# A helical minibinder for a Thermus scotoductus phosphohexomutase domain

The surface covered by the binder consists of a helix, the proline-containing loop leading into it, and parts of the neighboring strands. It belongs to an alpha-D-phosphohexomutase alpha/beta/alpha domain-containing protein from Thermus scotoductus.

Target sequence: MRIRFGTEGFRGVIGKEFTFDVIRHLAGAYGLFLQERGETRVVVGHDTRFMAETFGRAFAAHLSGMGLEVFLLKGPVPTPLLSFAVRHLEAGGGVMVTASHNPPEYLGVKFKDSTGGPLAPESYKVLETLLLKKGPFKERPLCTRQNLHRA

Starting binder, 63 residues: SQKEKVRKIIKDYLEFAKEEGITPEEAKKHLKQFLKILEATGEVKISEEEFMKEVDEFIEENQ

Computed backbone of the complex, before any changes:
């Protein structure tokens, strides 16, 4: 799948560019990215936007299906809290489902590094390559219960 | 001790929140939510009432 990241990750109109198929591919690529770096733990959160929780759950489910230990934050969280949770839990990274100040029909995915800071531009390029070379990700998260924590 | 661990977590978040421009009042709401994460990980065993008392004490001591 061809995806170009901006400085703040991926954004799209819900049901148009922002779909469950895209979420599966983003999660697959990010999961591989983390695993290549020897990371085993990840935090997933979302804001109050329409369907943000549903897409956050889908993202977390795909990551846990890949064998990552996933902390899916319960209820909407502010981005600073997610960033701190990444650091506190010593996770390899984090995923925030949000579109900040975009119009209400938009949703997005922002990636955090292990410091809780924004993912570096170089790392976004690695994700773009994984999405292009390793897709499509068809895997369903069948074994998610043991390694998926609802926080 | 568990109290020392809880106080360190509170301190660390309040310092982080300050750097991010988050008010103490809003940071307190975040910490209440963060306790659920701490409980889910088994990291602390503290009631919400006791945890929020530690938060209030820390904020008051550092105002």

Nothing here was measured: every structure, gain, loss and neutral result is a computational estimate. Each mutant was built on and compared with the parent sequence, the best design up to that point. The starting binder could not be placed reliably on the target. Target residues are identified as such; all others belong to the binder.

Mutant 1. K36A shortened a lysine in the binder's second helix, with no known contacts. The score was essentially unchanged, and the parent sequence stayed. The binder still lacked a reliable placement, so removing this charge apparently solved nothing.

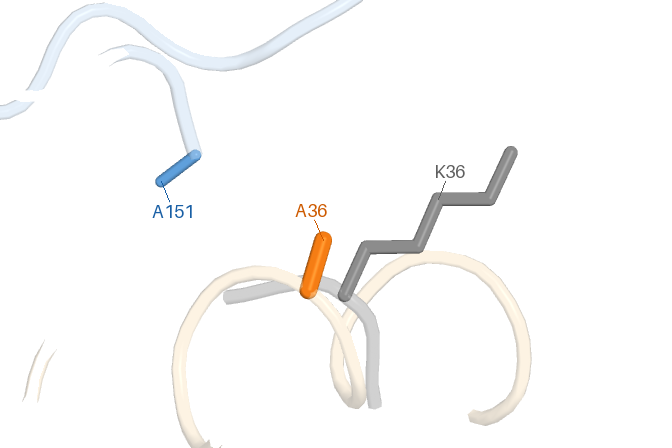
K36A near target A151, with the old side chain in gray, the new one in orange and target residues in blue. Each close-up shows one of several predicted models, with close polar atoms joined by dashes; the text follows the consensus of the predictions, so the two can differ.

Mutant 2. F16W/F34I enlarged an aromatic residue in the first helix and replaced one in the second with a branched aliphatic. Neither had established contacts. The pair gave a predicted loss and was dropped. With docking still uncertain, no contact explained the result.

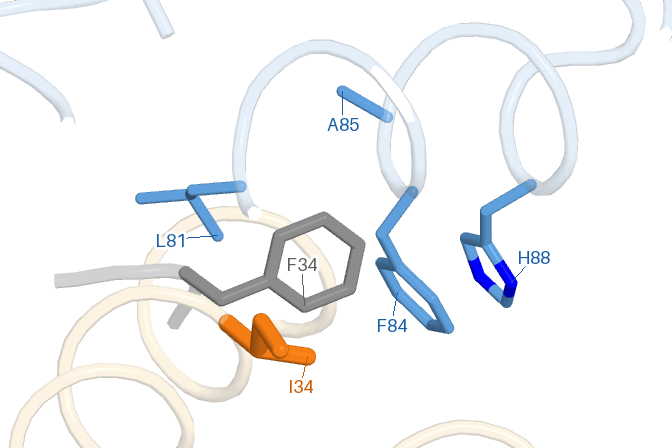
F34I with target L81, F84, A85 and H88.

Mutant 3. D12N/Y13E removed a charge and exchanged a ring for an acid at adjacent first-helix positions, whose partners were unknown. The mutant was predicted to bind more weakly and was discarded. No dependable complex emerged to show which mutation mattered.

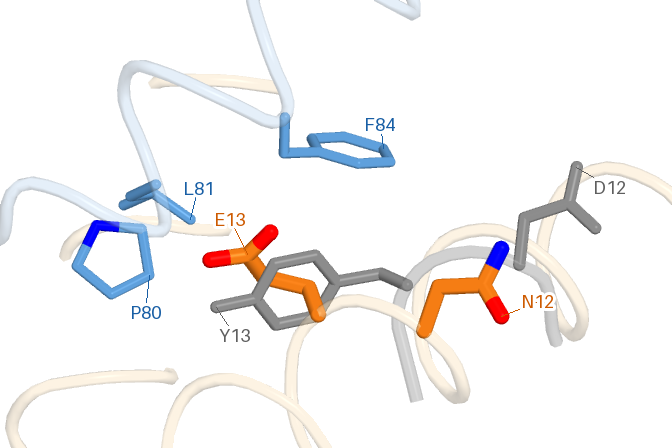
D12N/Y13E with target P80, L81 and F84.

Mutant 4. F34Y added a hydroxyl to a second-helix ring that had no assigned contacts. It was inferior by the score and was not kept. Burying a hydroxyl can be costly, but the unresolved binding mode left that a guess.

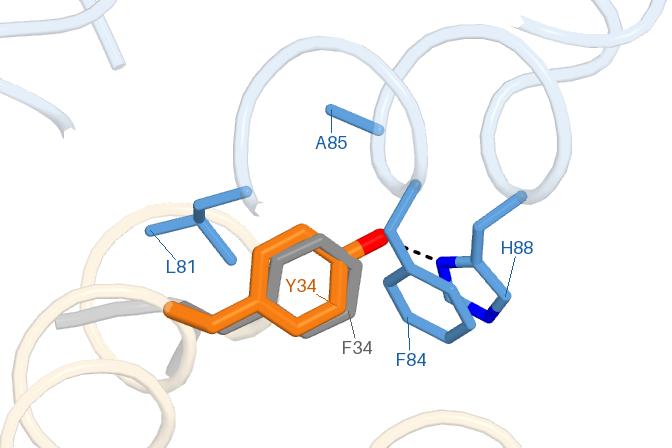
F34Y with target L81, F84, A85 and H88.

Mutant 5. F16Y/E43A added a hydroxyl in the first helix and trimmed a loop glutamate, again without known partners. The modelled interaction got weaker, so the starting binder remained the parent sequence. Its placement was still too uncertain to suggest a cause.

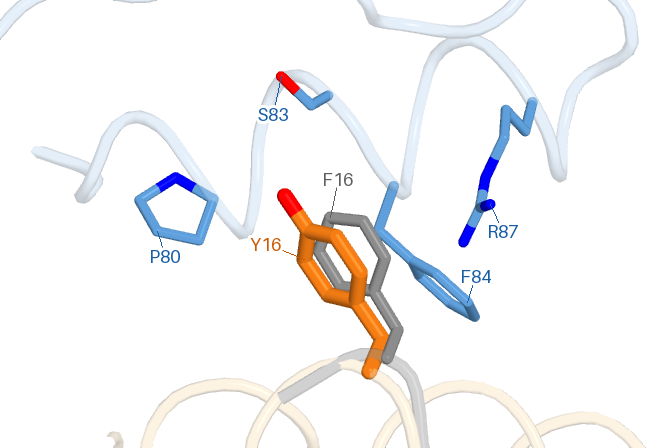
F16Y with target P80, S83, F84 and R87.

Mutant 6. H30M replaced a polar ring in the second helix, so far without defined contacts, with a flexible nonpolar chain. This brought a predicted gain and became the parent sequence. The binder now docked convincingly, with M30 against target P78 and P80. Methionine probably suited the nonpolar proline rings better than histidine had.

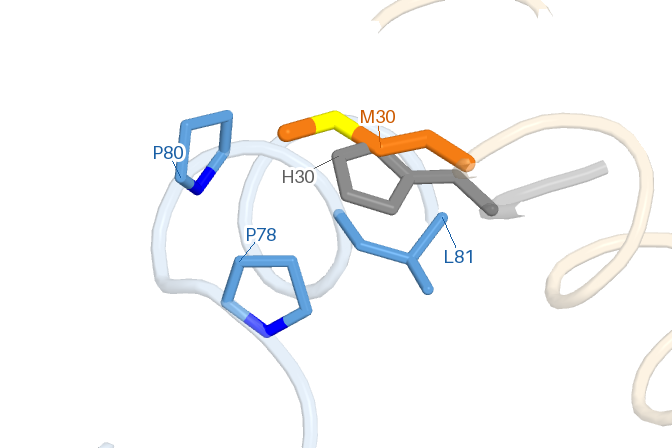
H30M with target P78, P80 and L81.

Mutant 7. I22V shortened a loop residue that rested on target P80. The score hardly moved, and I22 was retained. Valine reached the same proline, while F16 picked up target S83. The extra carbon of isoleucine seemed dispensable.

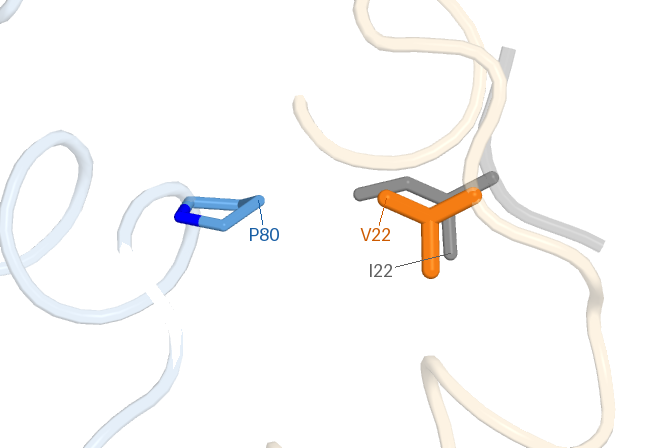
I22V with target P80.

Mutant 8. M30W/K36I put a large ring in place of the methionine on target P78 and P80, and changed a lysine with no persistent contact. The result was a predicted loss, and both were discarded. Reliable docking disappeared. Tryptophan may have been too bulky beside the prolines, though it was not tested alone.

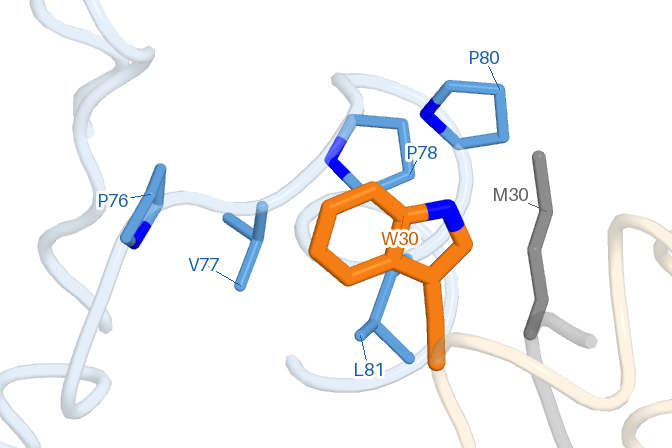
M30W with target P76, V77, P78, P80 and L81.

Mutant 9. Y13N replaced the first-helix tyrosine lying against target F84. The mutant was predicted to bind more weakly and was set aside. It no longer settled into a clear position, suggesting that a small amide could not substitute for tyrosine's broad ring against phenylalanine.

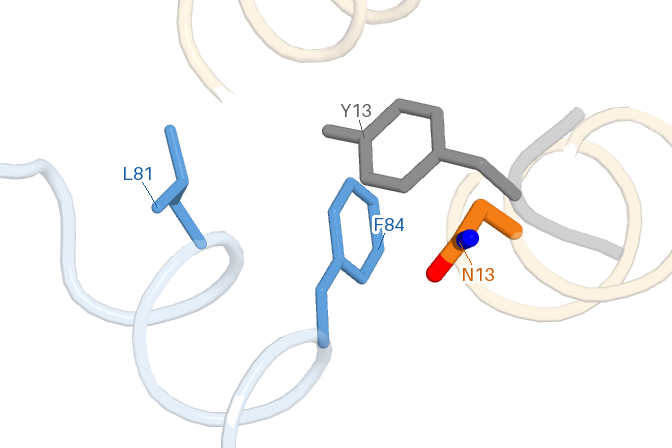
Y13N with target L81 and F84.

Mutant 10. K36V changed only the lysine, which made no lasting contact with the target. The predicted effect was neutral, and K36 stayed. Valine merely grazed target A151. Together with the earlier alanine result, this suggested a peripheral position.

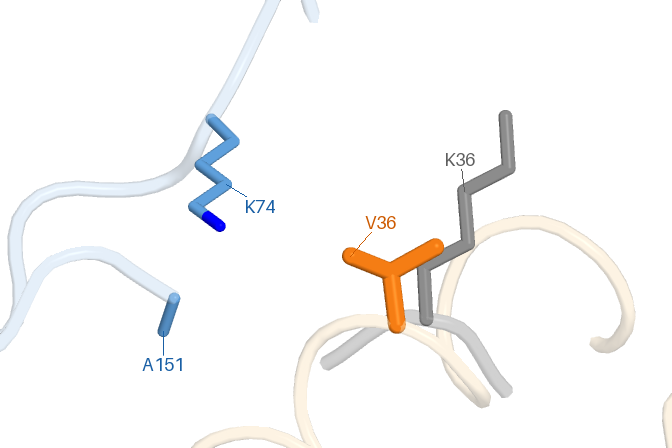
K36V with target K74 and A151.

Mutant 11. I37V/T41L altered neighboring turns of the second helix, where I37 touched target L73 and A151 and T41 touched target F71. A large predicted gain made this the parent sequence. V37 kept target L73, L41 reached both target F71 and A151, and F16 gained target S83. Leucine may have covered the nonpolar strand surface better while valine made room, but their contributions were not separated.

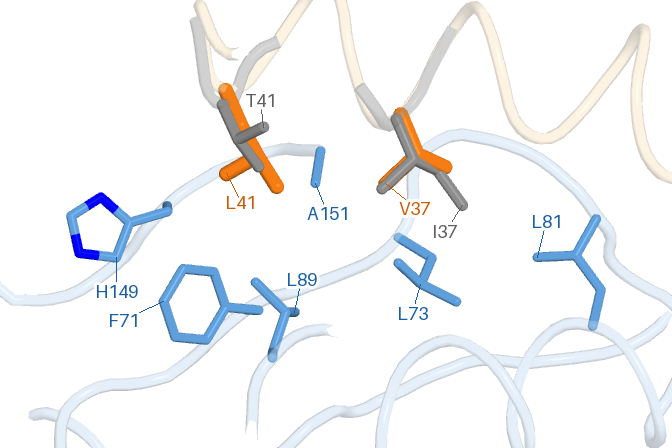
I37V/T41L with target F71, L73, L81, L89, H149 and A151.

Mutant 12. Y13W/Q33W replaced the tyrosine on target F84 and a second-helix glutamine that touched target L81 and hydrogen-bonded to the backbone of target P76. The modelled interaction got much weaker, and neither was kept. W13 spread over target P80, L81 and F84, and W33 over target P76, P78 and L81. However, the hydrogen bond vanished, L41 left target A151, and E43 stopped packing against target H88. The bulky rings perhaps pried the far end of the interface loose.

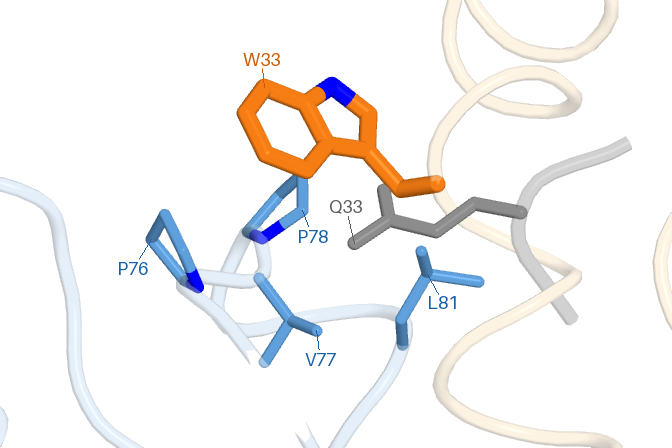
Q33W with target P76, V77, P78 and L81.

Mutant 13. Y13K/M30R introduced positive charges where the binder met target F84 and target P78 and P80, respectively. It was far inferior by the score and was abandoned. No trustworthy complex remained, plausibly because these nonpolar patches offered nothing to compensate for burying a charge.

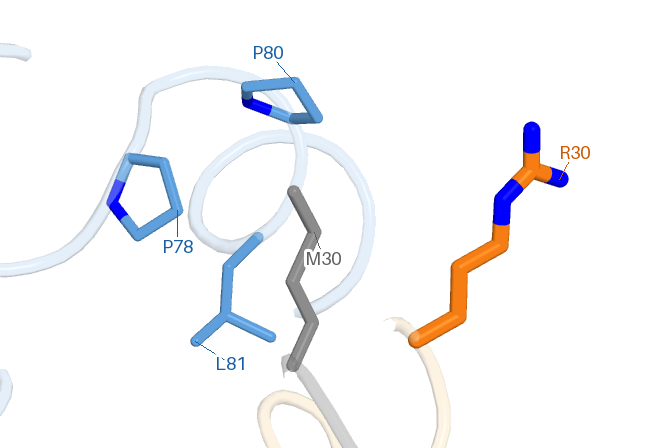
M30R with target P78, P80 and L81.

Mutant 14. V37I/E43M restored isoleucine at the position touching target L73 and replaced the loop glutamate that packed against and hydrogen-bonded to target H88. A large predicted loss followed, leaving the parent sequence in place. Docking became uncertain. Crowding beside L41 or removal of the hydrogen bond could have been responsible.

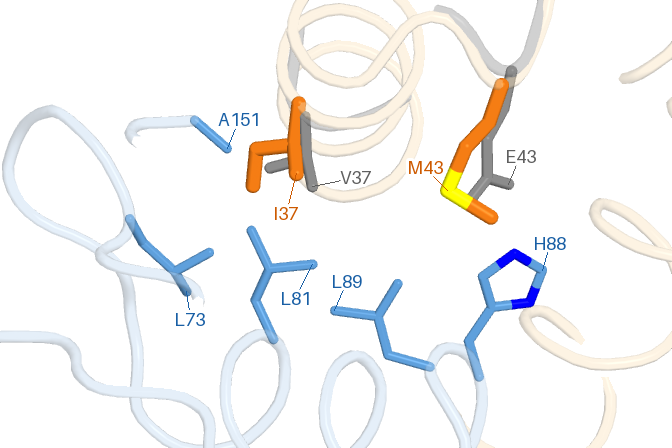
V37I/E43M with target L73, L81, H88, L89 and A151.

Mutant 15. Y13H/F34M changed the tyrosine on target F84 and the phenylalanine lying across target L81, F84, A85 and H88. The mutant was predicted to bind far more weakly and was rejected. It had no well-defined placement, possibly because both large rings around target F84 were gone at once.

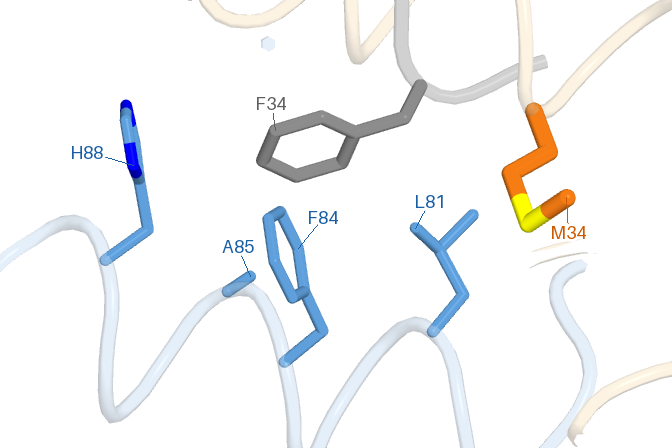
F34M with target L81, F84, A85 and H88.

Mutant 16. F34H/L38F changed the same phenylalanine, on target L81, F84, A85 and H88, along with a leucine one turn away that touched target H88. It was superior by the score and became the parent sequence. The binder shifted: H34 met target V77, P78 and L81, while F38 covered target L81 and F84. I9 and L41 gained target F84, and V37 gained target L81. In exchange, I22 and M30 left target P80, and Q33 lost its bond to the target P76 backbone. F38 may have inherited the old ring's role, though neither mutation was tested alone.

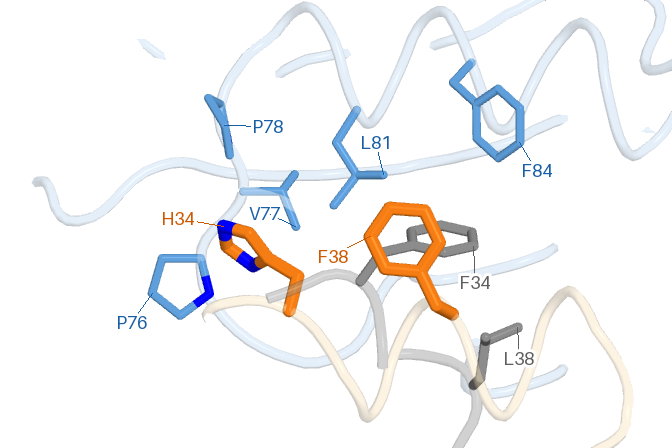
F34H/L38F with target P76, V77, P78, L81 and F84, the old binder laid onto the new pose.

Mutant 17. F16L/F38M replaced two rings with aliphatic chains. F16 had touched target P80, S83, F84 and R87, and F38 target L81 and F84. The predicted loss was large, and both rings were retained. The binder moved again, with L16 keeping the same partners but M38 holding only target F84. D12 gained a hydrogen bond to target H88, and Y13 reached target P80 and L81. Meanwhile I9 lost target H88, H34 lost target V77, and the salt bridge from E19 to target R87 broke. The rings had probably helped hold the more favorable orientation.

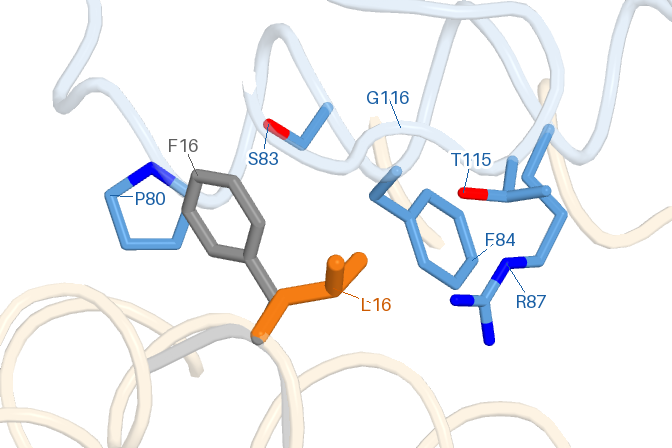
F16L with target P80, S83, F84 and R87, the old binder laid onto the new pose.

Mutant 18. E19S/M30L shortened the first-helix glutamate paired with target R87 and changed the methionine on target P78 and L81. The modelled interaction got weaker, so the pair was dropped. S19 found no stable partner, and L30 touched only target P78. The missing salt bridge, leucine's shorter reach, or both could explain this.

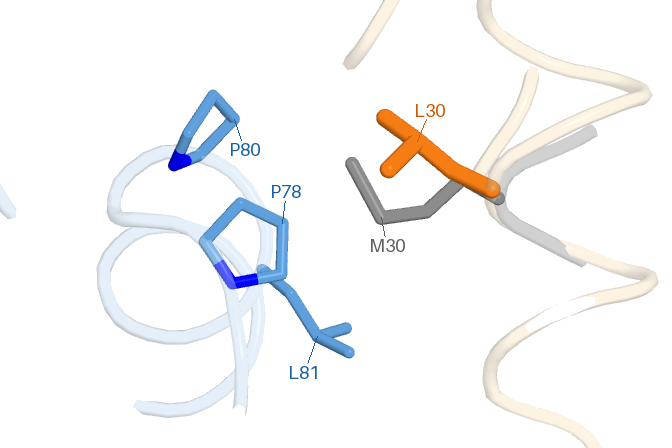
M30L with target P78, P80 and L81.

The best design was mutant 16, carrying H30M/F34H/I37V/L38F/T41L. It was far superior to the start by the score, and its interface was predicted with confidence.

Final binder: SQKEKVRKIIKDYLEFAKEEGITPEEAKKMLKQHLKVFEALGEVKISEEEFMKEVDEFIEENQ

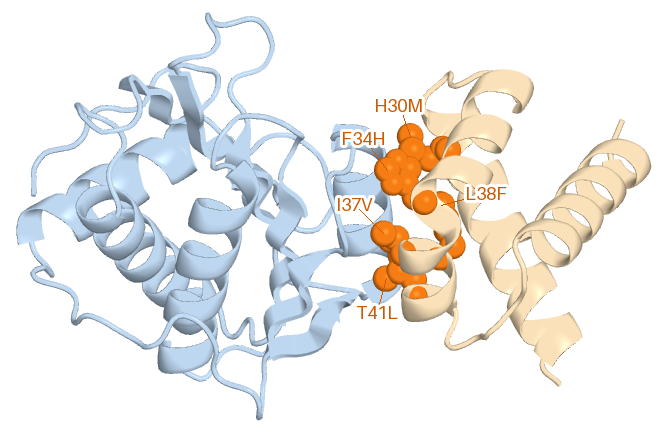
The whole final complex, with the target in pale blue, the binder in pale orange and side chains that differ from the start as orange spheres.

Against this target, the predictions favored enclosing target F84 in nonpolar and aromatic side chains. I9, Y13, F16, F38 and L41 did this in the final model, with D12 alongside. Tyrosine was favored at binder position 13, where every replacement scored worse, although only asparagine was tested alone. Phenylalanine was favored at 16 and, paired with H34, at 38.

Around target P78 and L81, the models favored a flexible methionine at 30, joined by H34. Further along the second helix they preferred a small valine at 37, finally against target K74 and L81, combined with leucine at 41. L41 covered target F84, A85, H88 and L89 and made a backbone hydrogen bond to target H88, while A40 touched target A151. An acid at 19 supplied the salt bridge to target R87 and appeared worth keeping.

The predictions argued against charged or small polar residues on the nonpolar patches, added tryptophan bulk, and giving up the central aromatic rings together. Positions 22 and 36 tolerated smaller side chains but offered no predicted gain.